# Designing a minibinder for a DUF1491 protein

The target is a DUF1491 domain-containing protein from Alphaproteobacteria, possibly shown here as a single domain. Its site combines helical surface with loops near both ends of the chain.

Target sequence: MSLKAKMIVDIIRWSLERQGIQVYIEHKGDSDAGAIFIKHDKGGGLYDVYHRVNDNNIGKKIQFLKTFKEENLNIFFKKQTDIDGDLWLIEVVSKGFDLHSLFLKQDL

Starting 69-residue binder: SRDRERRFREAERIIDEIEKAASKDDPRFRKILSALREELKERRKGEDGARSLASIFSLRRFLIRAIAQ

All structures and binding verdicts here come from computation, not measurement. Every change is to the binder, and each variant is compared with the running best, initially the starting design.

## Variant 1: Leu63→Met

What does methionine do at this helix 3 position?

Prediction: The modelled interaction is essentially unchanged. Leu63 grazes target Ile11 and Trp14, while the more flexible methionine rests against Trp14. Either hydrophobic side chain seems acceptable, and leucine stays.

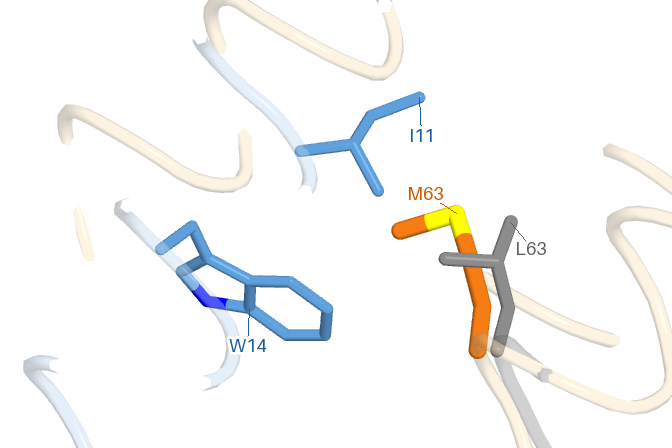
Leu63→Met near Ile11 and Trp14, with the old side chain gray, the new one orange and target residues blue. The close-ups each come from a single predicted structure, whose polar contacts are dashed; the text follows the consensus of the predictions, so the two can differ.

## Variant 2: Ala66→Tyr

How does tyrosine fare near the end of helix 3?

Prediction: It is expected to hurt greatly. Ala66 lies against target Trp14, and its backbone hydrogen-bonds to target Arg18. The variant cannot be placed reliably, perhaps because the ring is too bulky. Alanine stays.

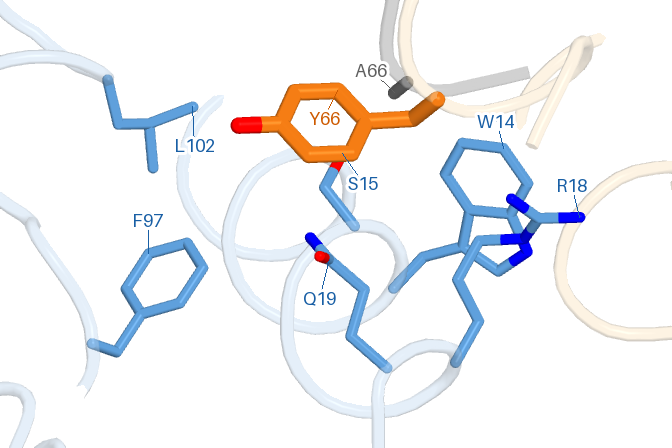
Ala66→Tyr with target Trp14, Ser15, Arg18 and Gln19.

## Variant 3: Arg28→Glu and Leu59→Ala

What follows from reversing a helix 2 charge and shortening a helix 3 side chain?

Prediction: The pair is disfavored by the calculation. Arg28 touches target Trp14 and forms a salt bridge with target Glu17, though it sits near the target's like-charged Arg13. Leu59 contacts target Leu3 and Ile11. The new pose is uncertain, and either lost charge pairing or lost hydrophobic bulk could be responsible. Neither change is kept.

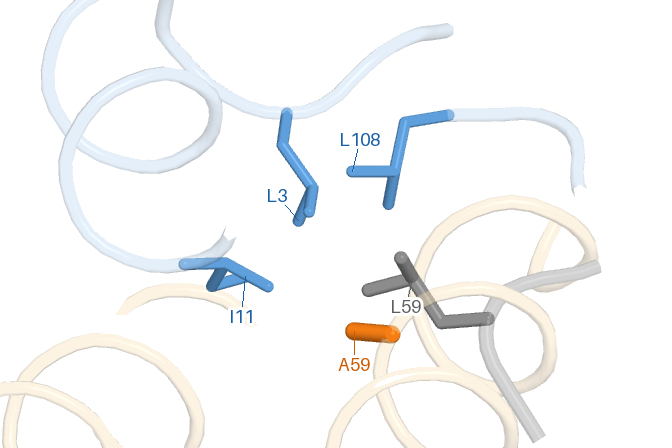
Leu59→Ala with target Leu3, Ile11 and Leu108.

## Variant 4: Asp26→Ile and Phe29→Tyr

What if a loop residue turns hydrophobic while a helix 2 ring gains a hydroxyl?

Prediction: The modelled interaction gets much weaker. Asp26 hydrogen-bonds to target Trp14, and Phe29 leans on the same residue. Isoleucine's side chain cannot make that bond, but with paired changes and no dependable pose, the cause is unresolved. Both are dropped.

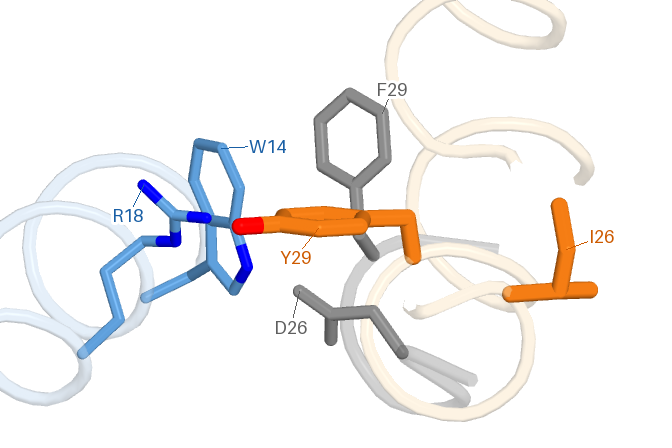
Asp26→Ile and Phe29→Tyr near target Trp14 and Arg18, with the variant laid onto the earlier design's pose.

## Variant 5: Arg43→His

What does histidine do in helix 2?

Prediction: This variant is predicted to bind worse. Arg43 touches target Ser2 and hydrogen-bonds to its backbone. The shorter histidine may fall short, although its placement is uncertain. Arginine stays.

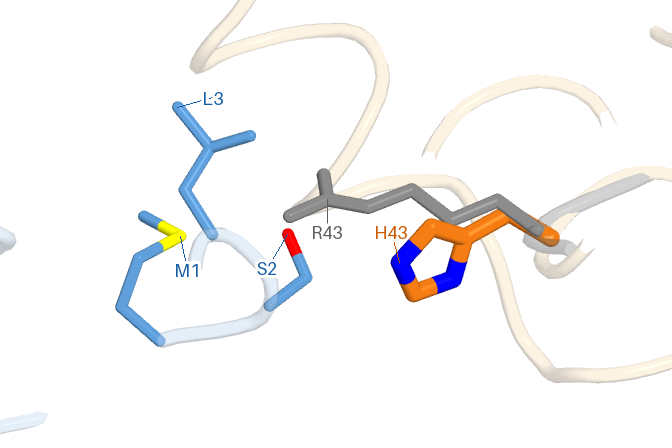
Arg43→His with target Met1, Ser2 and Leu3.

## Variant 6: Phe62→Leu

How does leucine compare with phenylalanine in helix 3?

Prediction: The change is computed to be strongly unfavorable. Phe62 nestles among target Ile11, Ser15, Leu102, Gln106 and Leu108. No trustworthy pose emerges with leucine, which probably fills this largely hydrophobic hollow less well. Phenylalanine stays.

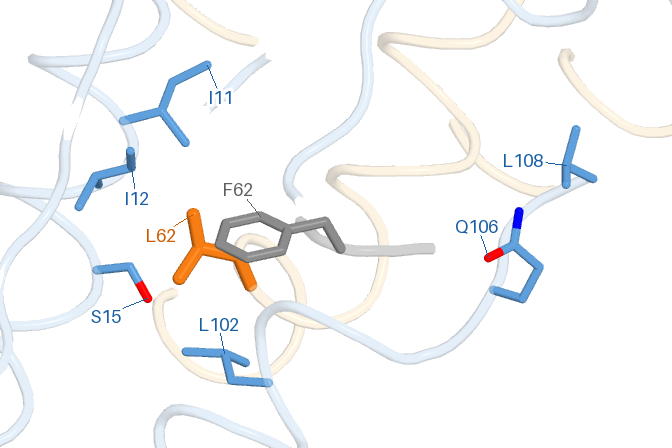
Phe62→Leu with target Ile11, Ser15, Leu102, Gln106 and Leu108.

## Variant 7: Leu59→Lys

What does a positive charge do here in helix 3?

Prediction: It is expected to hurt badly. Leucine's partners, target Leu3 and Ile11, are nonpolar and offer a charge no compensation for leaving water. That may explain why the variant has no reliable pose. Leucine stays.

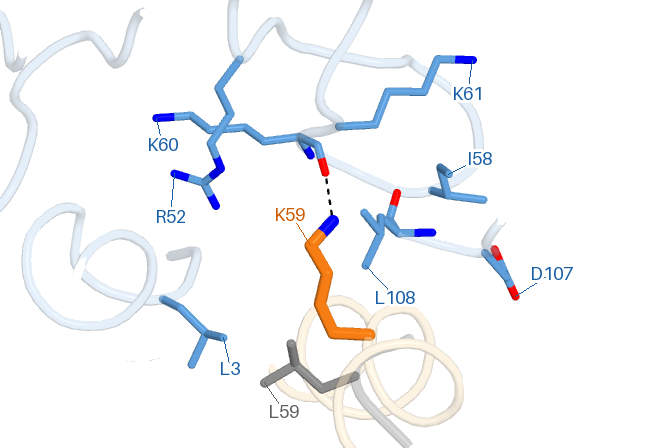
Leu59→Lys with target Leu3, Arg52, Asp107 and Leu108.

## Variant 8: Ala35→Leu and Leu59→Lys

What happens when a larger helix 2 residue accompanies that lysine?

Prediction: The pair is predicted to bind far worse. Ala35 only brushes target Met7, and the new contacts are uncertain. Lysine alone already brings a large predicted loss, so little can be inferred about Leu35. Neither is kept.

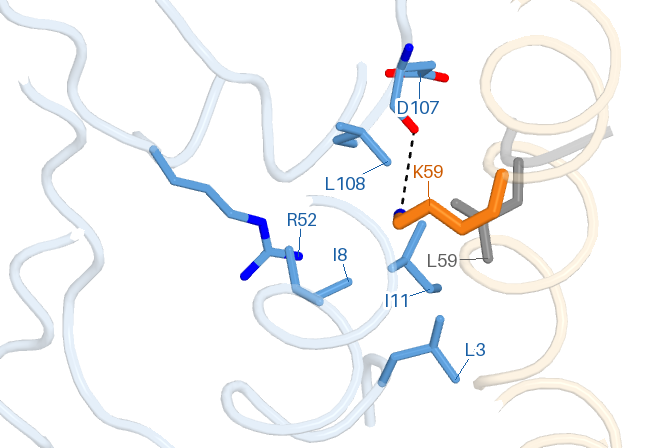
Leu59→Lys with target Leu3, Ile8, Ile11 and Leu108.

## Variant 9: Phe29→Asn

How does a small amide fare in helix 2?

Prediction: The calculation strongly disfavors it. Phe29 lies against target Trp14, and the asparagine variant cannot be positioned with confidence. A small polar group likely covers the indole ring poorly. The change is dropped.

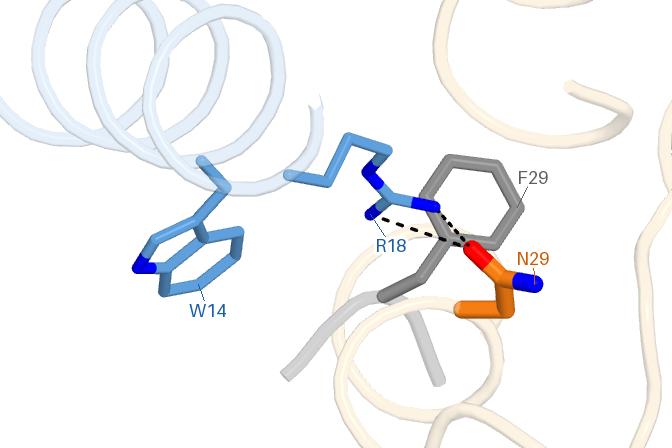
Phe29→Asn with target Trp14 and Arg18.

## Variant 10: Phe29→Leu and Gln69→Lys

What about leucine in helix 2 with lysine at the binder's tail?

Prediction: The modelled interaction gets stronger. Leu29 preserves the contact with target Trp14, and binder Asp26 now rests against that ring too. Lys69 gives up glutamine's hydrogen bond to target Gln19, only skimming it and target Arg18. Position 29 apparently needs no aromatic ring, but neither change can be credited alone. Both enter the running best.

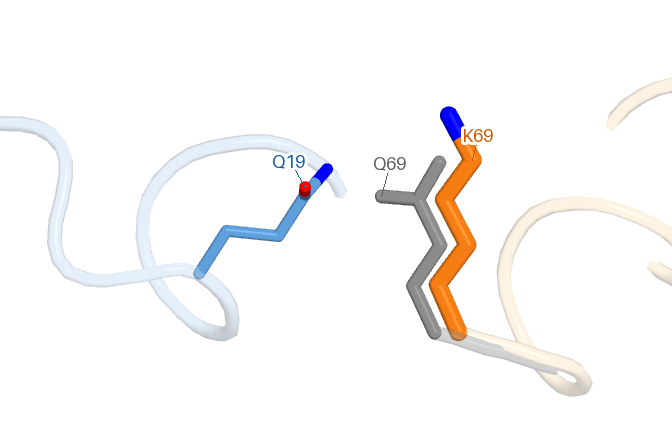
Gln69→Lys with target Gln19.

## Variant 11: Arg65→Lys and Ile67→Val

What do two conservative changes in helix 3 do?

Prediction: Together they are computed to be highly unfavorable. Arg65 grazes target Gln106, whereas lysine finds no lasting partner. Val67 touches target Trp14, as isoleucine does. These small differences do not explain so large an effect. Both changes are discarded.

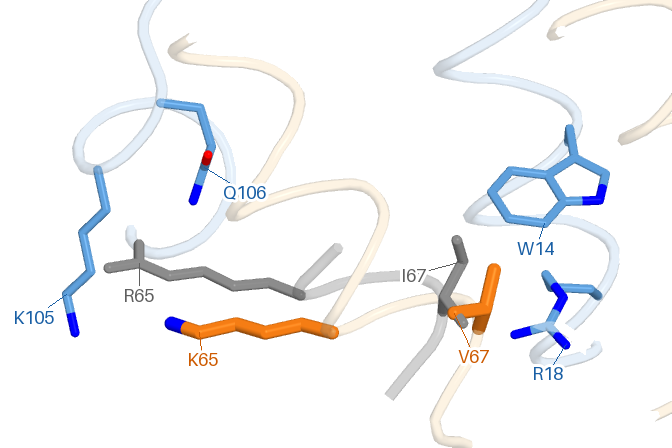
Arg65→Lys and Ile67→Val with target Trp14, Arg18, Lys105 and Gln106.

## Variant 12: Asp26→Ile and Lys69→Trp

How do hydrophobic residues fare in the loop and tail?

Prediction: Much weaker binding is expected. In the running best, Asp26 touches and hydrogen-bonds to target Trp14 and forms a salt bridge with target Arg18, while Lys69 makes only glancing contacts. The new pose is unreliable. Losing aspartate's polar bonds is a plausible cause, but Asp26→Ile is never tested alone. Neither is kept.

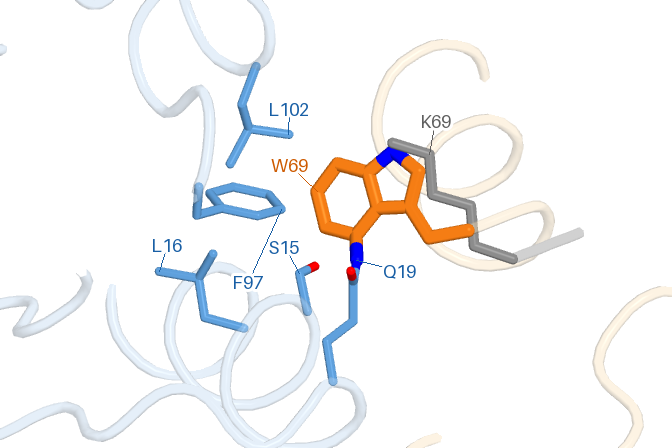
Lys69→Trp with target Ser15, Leu16, Gln19, Phe97 and Leu102.

## Variant 13: Ser55→Pro

What does proline do in helix 3?

Prediction: The calculation finds little difference. Ser55 skims target Met1, Ser2 and Leu3, while proline sits more firmly against the latter two. Proline's tendency to strain helices might offset that contact. Serine stays.

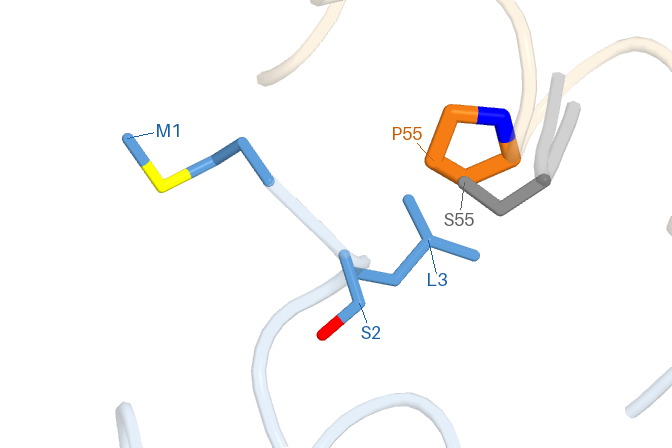
Ser55→Pro with target Met1, Ser2 and Leu3.

## Variant 14: Phe62→Gln and Arg65→His

How do glutamine and histidine fare a turn apart in helix 3?

Prediction: The modelled interaction weakens sharply, with no dependable pose. Phe62's ring leaves the hollow by target Ile11, Leu102 and Leu108, and Arg65's light touch on target Gln106 may go too. Given variant 6, ring loss is the likelier cause, though histidine may contribute. Both are dropped.

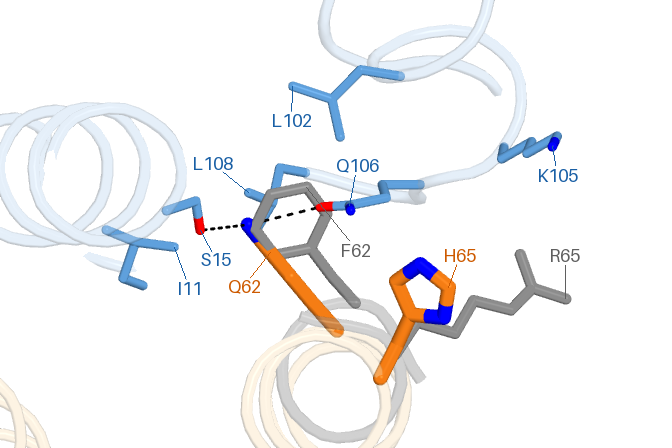
Phe62→Gln and Arg65→His with target Ile11, Leu102, Gln106 and Leu108.

## Variant 15: Ser52→Val

What does a branched nonpolar residue do early in helix 3?

Prediction: It is expected to help. Ser52 hardly reaches target Met1, whereas valine settles against target Ser2, and binder Leu36 gains contact with target Leu3. This suggests a snugger fit around the target's N-terminus. Val52 joins the running best.

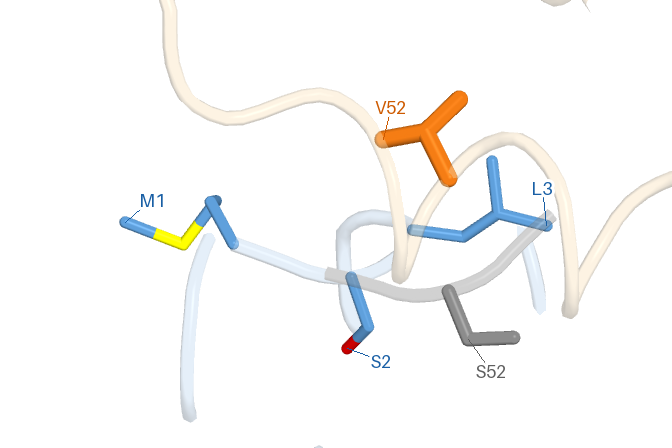
Ser52→Val with target Met1, Ser2 and Leu3, with the old binder laid onto the new pose.

## Variant 16: Arg51→Gln and Ser55→Asn

What do two amides do in helix 3?

Prediction: The pair is favored by the calculation. Gln51 retains arginine's contacts with target Met1, Ser2 and Asn56, adding hydrogen bonds to the backbone of Met1 and Asn56. Asn55 touches target Leu3, as serine does, and also hydrogen-bonds to its backbone. Binder Val52 now reaches Leu3 too. Amides suit exposed loop backbone, though their separate contributions are unknown. Both are kept.

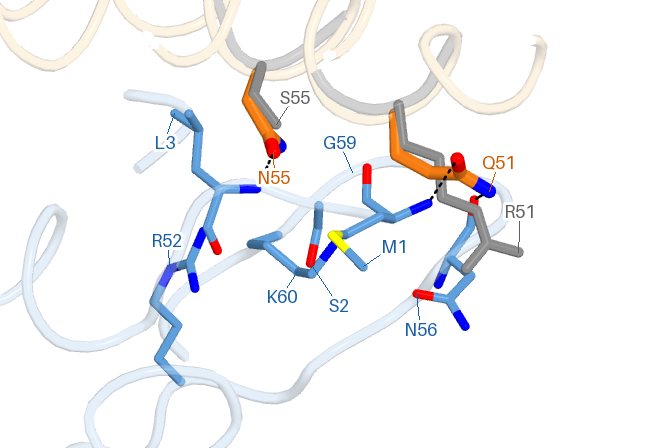
Arg51→Gln and Ser55→Asn with target Met1, Ser2, Leu3 and Asn56.

## The final design

Variant 16 is the overall best, carrying Phe29→Leu, Arg51→Gln, Ser52→Val, Ser55→Asn and Gln69→Lys. It has a confidently modelled interface and is predicted to bind far better than the start.

Final sequence: SRDRERRFREAERIIDEIEKAASKDDPRLRKILSALREELKERRKGEDGAQVLANIFSLRRFLIRAIAK

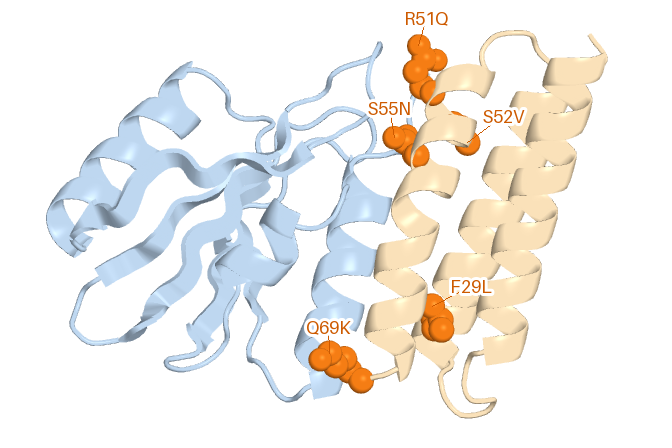
The final complex, with the target pale blue, the binder pale orange and side chains that differ from the start as orange spheres.

## What this target wants from a binder

The predictions favor a nonpolar cover over target Ile11 and Trp14, supplied by binder Leu29, Ile32, Leu59, Leu63, Ala66 and Ile67, with aromatic Phe62 in the hollow by target Leu102 and Leu108. At the rim, the favored designs keep binder Asp26 paired with target Arg18, and binder Arg28 with target Glu17. Around the target's N-terminus, the calculations prefer valine at binder position 52 and the backbone-binding amide pair at 51 and 55.

They argue against asparagine at binder position 29, histidine at 43, lysine at 59, leucine at 62 and tyrosine at 66. Replacing binder Asp26, Arg28, Arg65 or Ile67 also looks risky, though that evidence comes only from paired changes.